A helical protein surface that mixes hydrocarbon side chains with hydroxyl groups and a few charges poses a problem of chemical bookkeeping. Covering hydrocarbon releases water and helps two proteins associate, but each polar group covered along with it needs a new partner, and every side chain has to fit the space available. The surface here belongs to the ribosomal processing cysteine protease Prp from Bacillota, and the binder is a 94-residue minibinder.

Target sequence: MTKITILRNSNDSIVEYEIKGHTDYDVFGKDILCASISILSQTALISLNEVCGIKRSNISYSIDDKKGYLKVSLPHGLPKAQREKADVVLETMLVGLRGLADIYPDYITLKYGEV

Starting design: HHNDLDDDVLKAFATMLYGVAYLLLQWLGDPGGKDGKELKDIEKSMEKGDYRKAAKRAARLAKRIARKLRKKGKISDKTAKKFEKNLDAMEKAL

Predicted starting complex, target first:
């Protein structure tokens, strides 16, 4: 089972996401759910730097591939332009993650919180 | 024989793969070329409810863009191989 946690700030912007564990999906789709979550979450992380222009040193992240772990936190006080681009990136990731969690609830849990 | 995935599953995968291809294309920095046109065609397929076609095309587009990012030195060989392996698995399941 993969547990996904999304944290939003008081402006309803995503400021942190955490991916924890492996899906352990069936033989034909064994890698398909894990692959989807990996692609979405890692593409989002890369895009925060390469597309949104947020300095890599200002993005706090932890990776443990063996545990299927990724946590990404954004700094406070992002310039408006970076915040707007980051919102597009992170909301796009969430659309994908939510769609998968809705279809595969036995393998993917999606939780929300506030900072 | 292809797997019999229902439309809700196919829509979820098409939406996800479209988003990945979109983000990779923004990273590549060439949205107006053949890749940008293909992304628009994929969007039209989703609007028509042709989610299997859209998902397959989006997976192939994402792979092609990842290869371009690798050739430009924007991602490592290891990262590109990981993307291609995962996108291949997605495409085969569709």
């Amino acid at each position: 089972m993969t547990k996904i946690t999304i944290l939003r700030n008081s402006n309803d912007s995503i400021v942190e996401y955490e991916i924890k564990g492996h899906t352990d999906y069936d033989v034909f789709g064994k890698d398909i759910l894990c692959a989807s979550i990996s692609i979405l979450s890692q593409t989002a992380l890369i895009s925060l730097n390469e597309v949104c222009g947020i300095k890599r040193s200002n993005i706090s992240y932890s990776i443990d591939d063996k545990k299927g772990y990724l946590k990404v936190s954004l700094p406070h006080g992002l310039p408006k332009a970076q915040r707007e681009k980051a919102d597009v990136v992170l909301e796009t990731m969430l659309v994908g993650l939510r769609g998968l969690a809705d279809i595969y609830p036995d393998y993917i849990t999606l939780k929300y919180g506030e900072v | 024989h292809h797997n019999d995935l229902d439309d809700d599953v196919l829509k979820a995968f098409a939406t996800m793969l479209y988003g990945v291809a979109y983000l990779l294309l923004q990273w590549l920095g060439d949205p107006g070329g053949k890749d940008g046109k293909e992304l628009k065609d994929i969007e039209k397929s989703m609007e028509k409810g042709d989610y299997r076609k859209a998902a397959k095309r989006a997976a192939r587009l994402a792979k092609r863009i990842a290869r371009k990012l690798r050739k430009k030195g924007k991602i490592s060989d290891k990262t590109a191989k990981k993307f291609e392996k995962n996108l291949d698995a997605m495409e085969k399941a569709l």

All structures and outcomes here come from computation, so each change in binding is a prediction and not a measurement. Each mutant makes one replacement in the working design, meaning the best so far, and is compared with it. We begin with a design that cannot be placed reliably on the target.

## Mutant 1: V20K

Replacing the binder's V20 with lysine gives a predicted loss. A compact nonpolar group in helix 1 becomes long and charged, but neither version has a dependable pose, so contacts cannot explain the result.

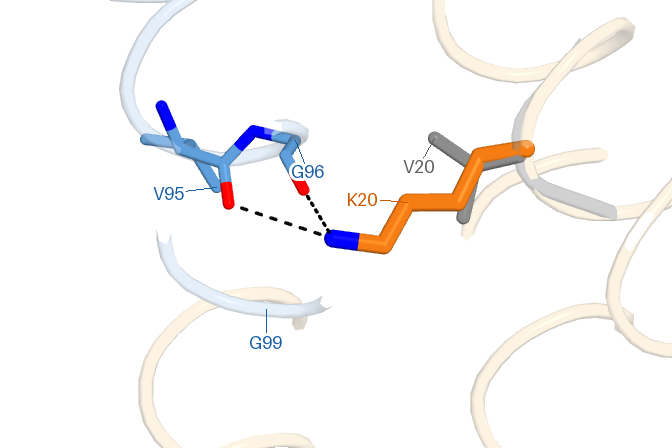
V20K near target V95, G96 and G99, with the old binder laid onto the new pose; the old side chain is gray, the new one orange and the target's residues blue. Here and below, any dashes link polar atoms that lie close in one sampled model; the text counts only contacts that most of the models share.

## Mutant 2: F13T

F13T, also in helix 1, underperforms in silico. Threonine gives up the aromatic ring and much of its nonpolar surface. That may matter, though the binder's placement remains uncertain.

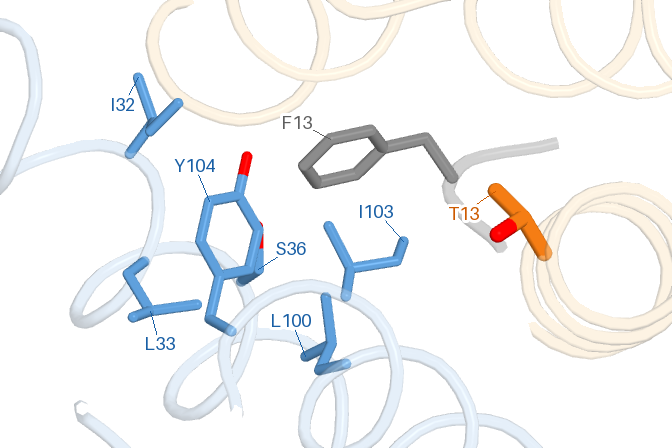
F13T with target I32, L33, S36, L100, I103 and Y104.

## Mutant 3: M90K

In helix 4, M90K is computed to be unfavorable. Lysine is about as long and flexible as methionine, which makes its charge a possible culprit. There is no trustworthy complex in which to check this.

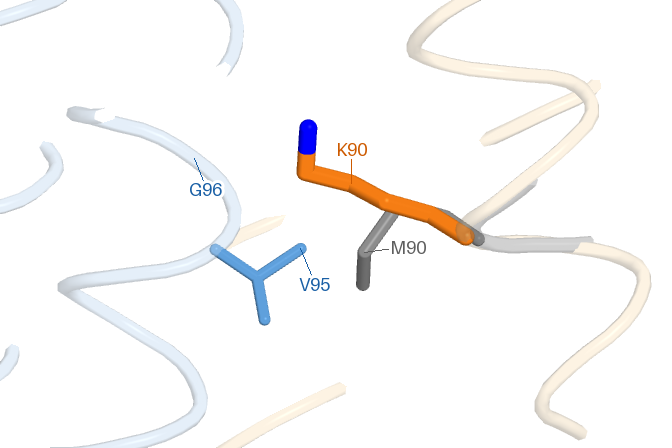
M90K near target V95 and G96, with the old binder laid onto the new pose.

## Mutant 4: D8W

D8W ranks lower than the starting design. It trades an acid early in helix 1 for a large ring system, and this added hydrophobic bulk does not settle the binder onto the target.

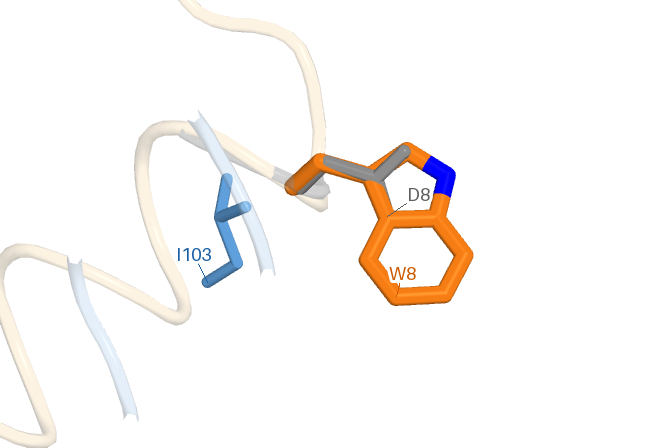
D8W near target I103, with the old binder laid onto the new pose.

## Mutant 5: F13I

Predicted binding is weaker with F13I. Isoleucine keeps the position nonpolar, so the polarity of threonine cannot account for both losses here. The pose is still unresolved.

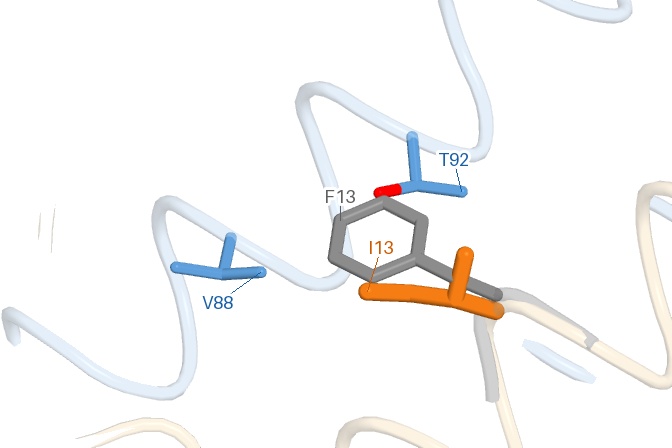
F13I near target V88 and T92, with the old binder laid onto the new pose.

## Mutant 6: F13G

F13G brings a predicted loss. Glycine removes the side chain and tends to loosen a helix. Either effect could contribute, and without a credible pose we cannot separate them.

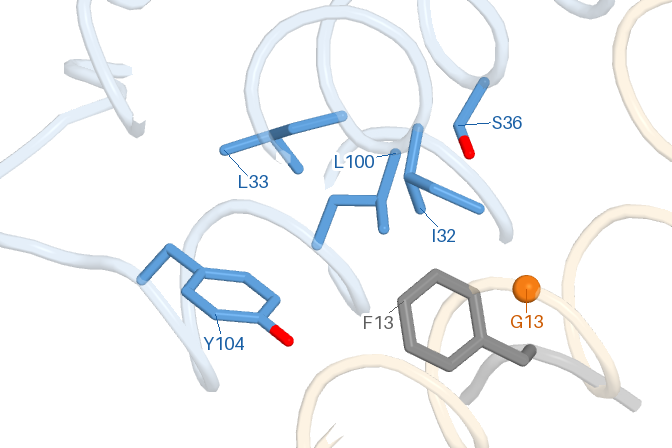
F13G with target I32, L33, S36, L100 and Y104.

## Mutant 7: F13M

F13M ranks lower, again with no secure placement. Even a sizable, adaptable nonpolar chain does not substitute for phenylalanine. All four alternatives lack its ring, which suggests that the ring's size or flat shape is useful.

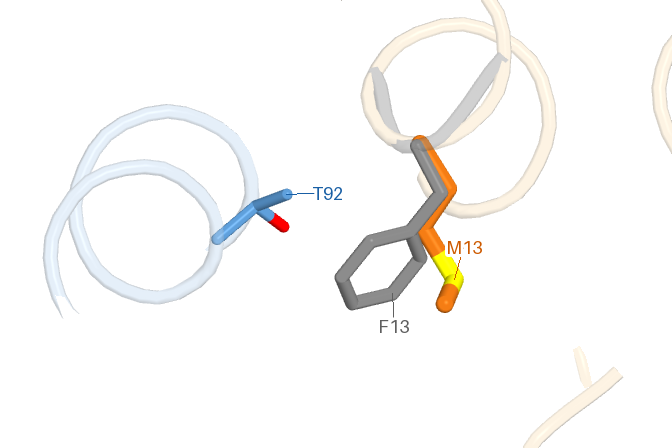
F13M near target T92, with the old binder laid onto the new pose.

## Mutant 8: V9F

The replacement V9F is computed to be unfavorable. It puts an aromatic ring one helical turn before the binder's F13. The ring may be too large there, but the complex is too uncertain to show a clash.

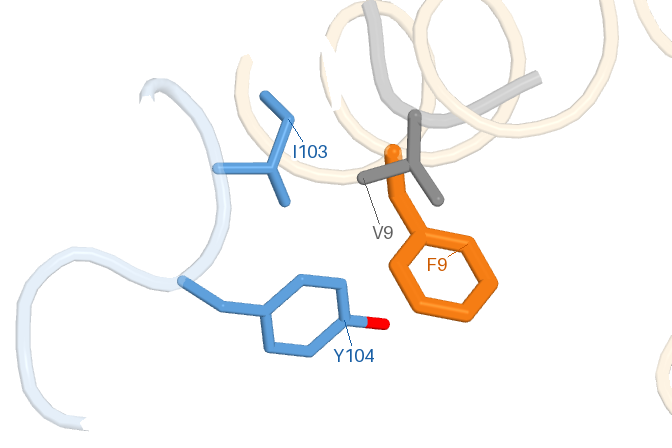
V9F with target I103 and Y104.

## Mutant 9: L24I

L24I underperforms in silico. This helix 1 replacement only moves a branch closer to the backbone, where helices accommodate it less readily. No reliable contacts are available to explain the loss, and the starting sequence remains the working design.

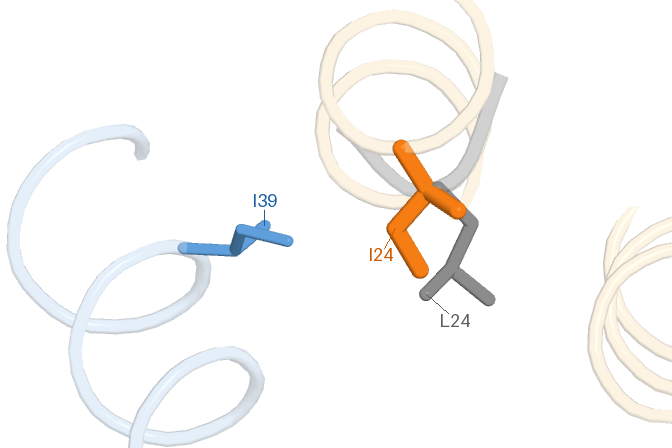
L24I near target I39, with the old binder laid onto the new pose.

## Mutant 10: W27M

W27M gives a large predicted gain. The binder now has a well-defined pose, in which M27 of helix 1 rests against the target's T43, I46, S47, E50 and V51. These residues span successive turns of one target helix. A slender, flexible methionine can plausibly follow that uneven surface where a rigid indole cannot. This mutant becomes the working design.

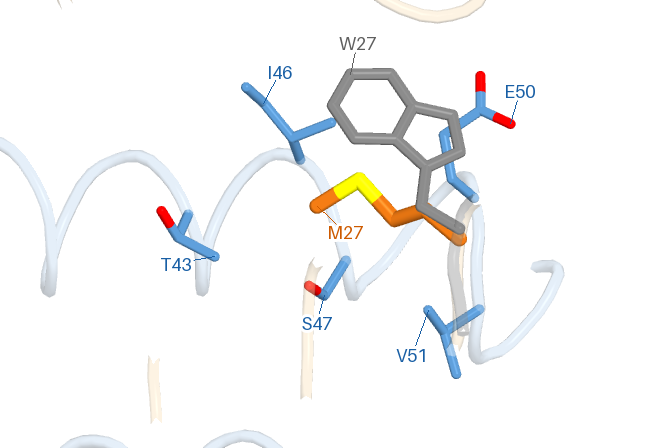
W27M with target T43, I46, S47, E50 and V51.

## Mutant 11: V9T

With V9T, predicted binding is much stronger. Valine touches the target's I103, while threonine keeps that contact and also meets Y104. The two side chains have nearly the same shape, but threonine carries a hydroxyl in place of one methyl group. A small, partly polar residue may suit this end of the interface, although no hydrogen bond is identified and the extra contact may not explain the whole gain. T9 joins M27 in the working design.

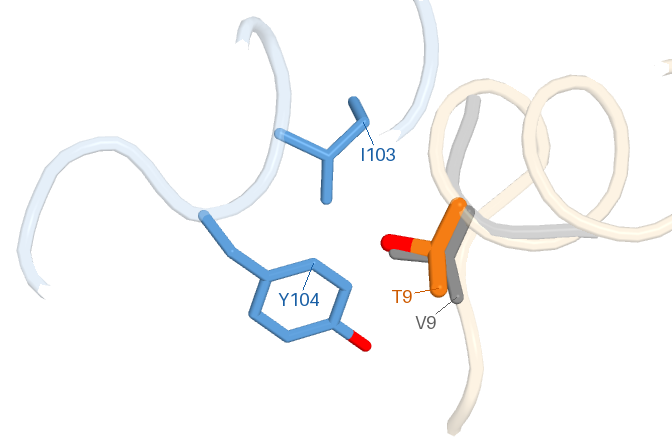
V9T with target I103 and Y104.

## Mutant 12: V20S

V20S ranks far lower. Valine sits against the target's I39 and L40, whereas serine only grazes these and T43. The changes spread: binder T9 loses target I103, F13 loses Y104, and L24 loses T43. Binder F13 and F83 do pick up target L33 and I46, respectively, and binder N86 forms a hydrogen bond to target S38, but these do not compensate. Taken with V20K, the result suggests that position 20 needs a nonpolar side chain to seat helix 1.

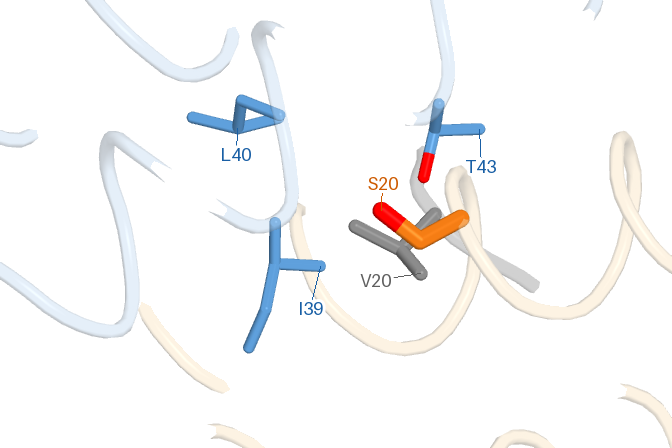
V20S with target I39, L40 and T43.

## Mutant 13: M16K

M16K is computed to be strongly unfavorable. In the working design, this helix 1 methionine lies against the target's S36, L40 and G96. With lysine, the pose itself becomes unreliable. None of those target residues offers a negative charge, so the likely cost is stripping water from an ammonium group without giving it a suitable partner.

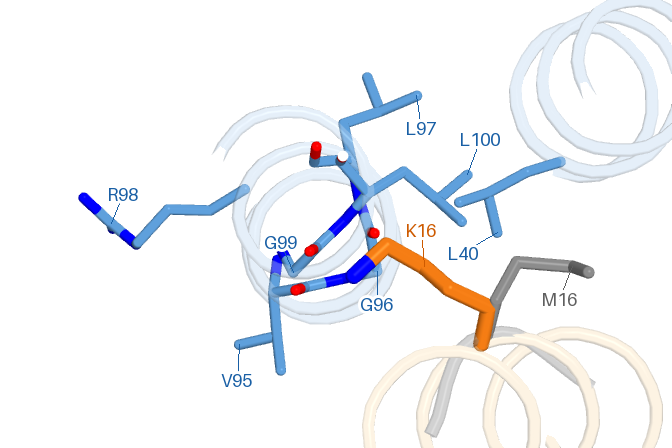
M16K laid onto the earlier design's pose, with target L40 and V95 through L100.

## Mutant 14: K74R

K74R, in a binder loop, produces a predicted loss. Both lysine and arginine form a salt bridge with the target's E50, so the contacts do not explain the difference. Preserving a charge pair does not guarantee an equivalent design, and K74 stays.

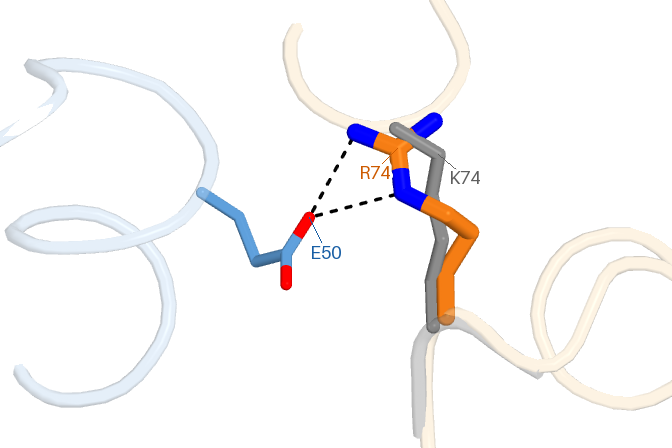
K74R with target E50.

## Mutant 15: M90I

M90I outperforms the working design in silico. Methionine reaches the target's I32, S36 and I39, while the shorter isoleucine settles against A35 and S36. Elsewhere, binder H2 gains a contact with target F28. A compact, branched group may fit closely against these small target residues while giving up less freedom of motion. It also stays uncharged, unlike the lysine tried here earlier. I90 is carried forward with T9 and M27.

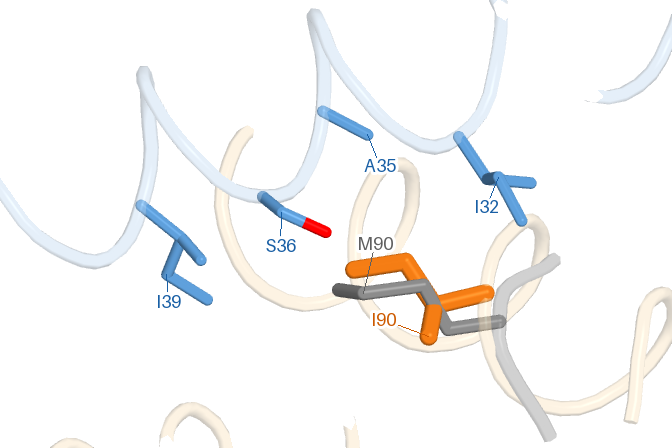
M90I with target I32, A35, S36 and I39.

## Mutant 16: M27W

Restoring tryptophan with M27W causes a large predicted loss. The ring still touches the target's I46 and E50, but misses the T43, S47 and V51 that methionine reaches. Binder I75 also loses target I46, and binder F83 loses Q42. The larger residue thus covers less of the site, perhaps by holding the two surfaces apart. The preference for methionine persists with T9 and I90 present.

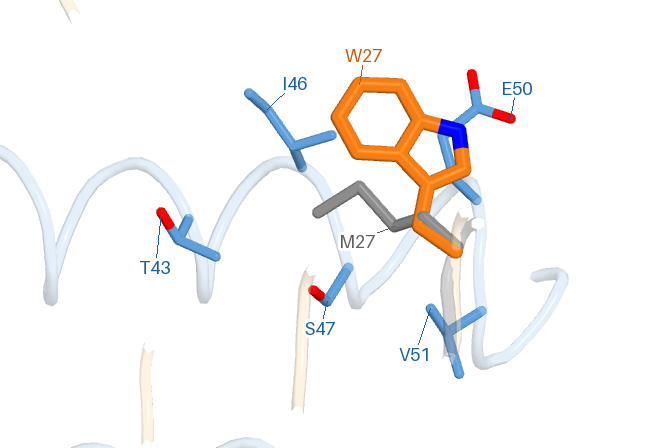
M27W with target T43, I46, S47, E50 and V51.

## Mutant 17: A12D

Predicted binding is far weaker with A12D. This helix 1 alanine lies against the target's G99, whose lack of a side chain permits a close approach. Aspartate touches I103 instead. Along the same binder helix, T9 loses target Y104, V20 loses L40, and L23 loses V89. A larger, charged group probably cannot occupy such a tight, nonpolar spot without shifting the helix.

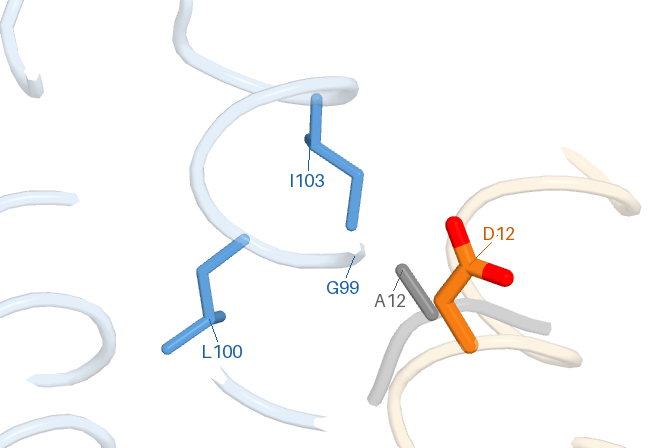
A12D with target G99, L100 and I103.

## Mutant 18: N86D

N86D ranks about level with the working design. In helix 4, asparagine touches the target's A35, and the similarly shaped aspartate touches both A35 and I39. Meanwhile, the salt bridge between binder K82 and target D65 disappears. These changes may offset each other, or each may matter little. With no predicted advantage to the replacement, N86 is retained.

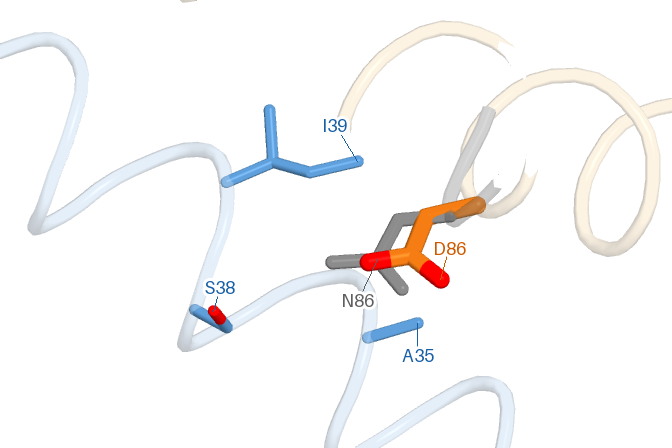
N86D with target A35, S38 and I39.

## Mutant 19: A93L

A93L, near the end of helix 4, is computed to be unfavorable. Alanine already touches the target's I32, and leucine finds no further partner. The extra bulk may be awkward to accommodate, though the contacts show no clear cause.

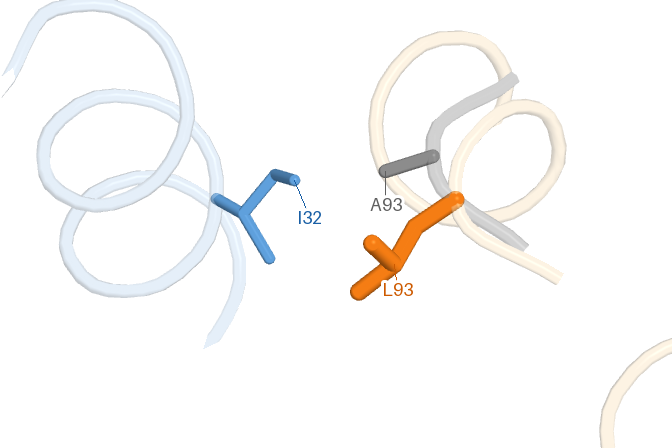
A93L with target I32.

## The resulting design

The best design overall combines W27M, V9T and M90I. It ranks far higher than the start and has a confidently predicted interface.

Final sequence: HHNDLDDDTLKAFATMLYGVAYLLLQMLGDPGGKDGKELKDIEKSMEKGDYRKAAKRAARLAKRIARKLRKKGKISDKTAKKFEKNLDAIEKAL

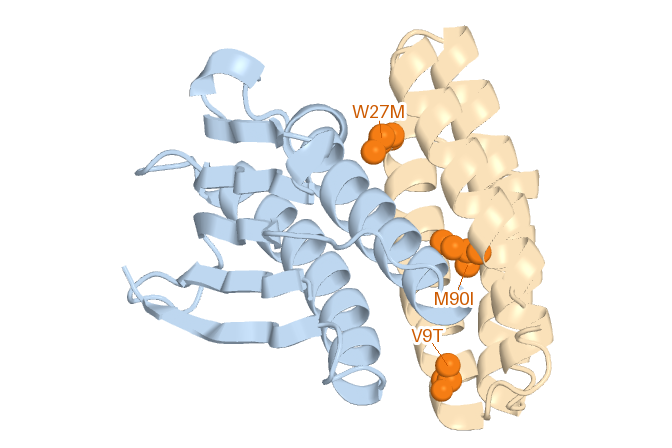
The whole final complex, with the target pale blue, the binder pale orange and the side chains that differ from the start shown as orange spheres.

## What this target asks of a binder

The predictions favor a mostly nonpolar face on helix 1, with each side chain sized to its place. Small residues suit one end: threonine at 9 against the target's I103 and Y104, and alanine at 12 against G99. Beside them, phenylalanine at 13 covers target I32, L100 and Y104. In the middle, methionine at 16 meets target S36 and L40, and valine at 20 meets I39 and L40. Binder L23 and L24 continue this face over target T43, and at 27 flexible methionine is favored for the stretch from target T43 to V51.

Helix 4 supplies a second contact strip, where the predictions favor compact isoleucine at 90 against the target's A35 and S36, and alanine at 93 against I32. Position 86 tolerates either asparagine or aspartate. Binder F83 and L87 touch target Q42 and I39, and binder K82 pairs with target D65, but these positions are not varied, so their preferences remain open.

The predictions argue against aspartate at 12, lysine at 16, 20 or 90, serine at 20, and giving up the ring at 13. They also discourage extra bulk at 9, 27 and 93. Overall, they favor uncharged side chains that fit the target's helices closely, with charged groups left where water or an opposite charge can reach them.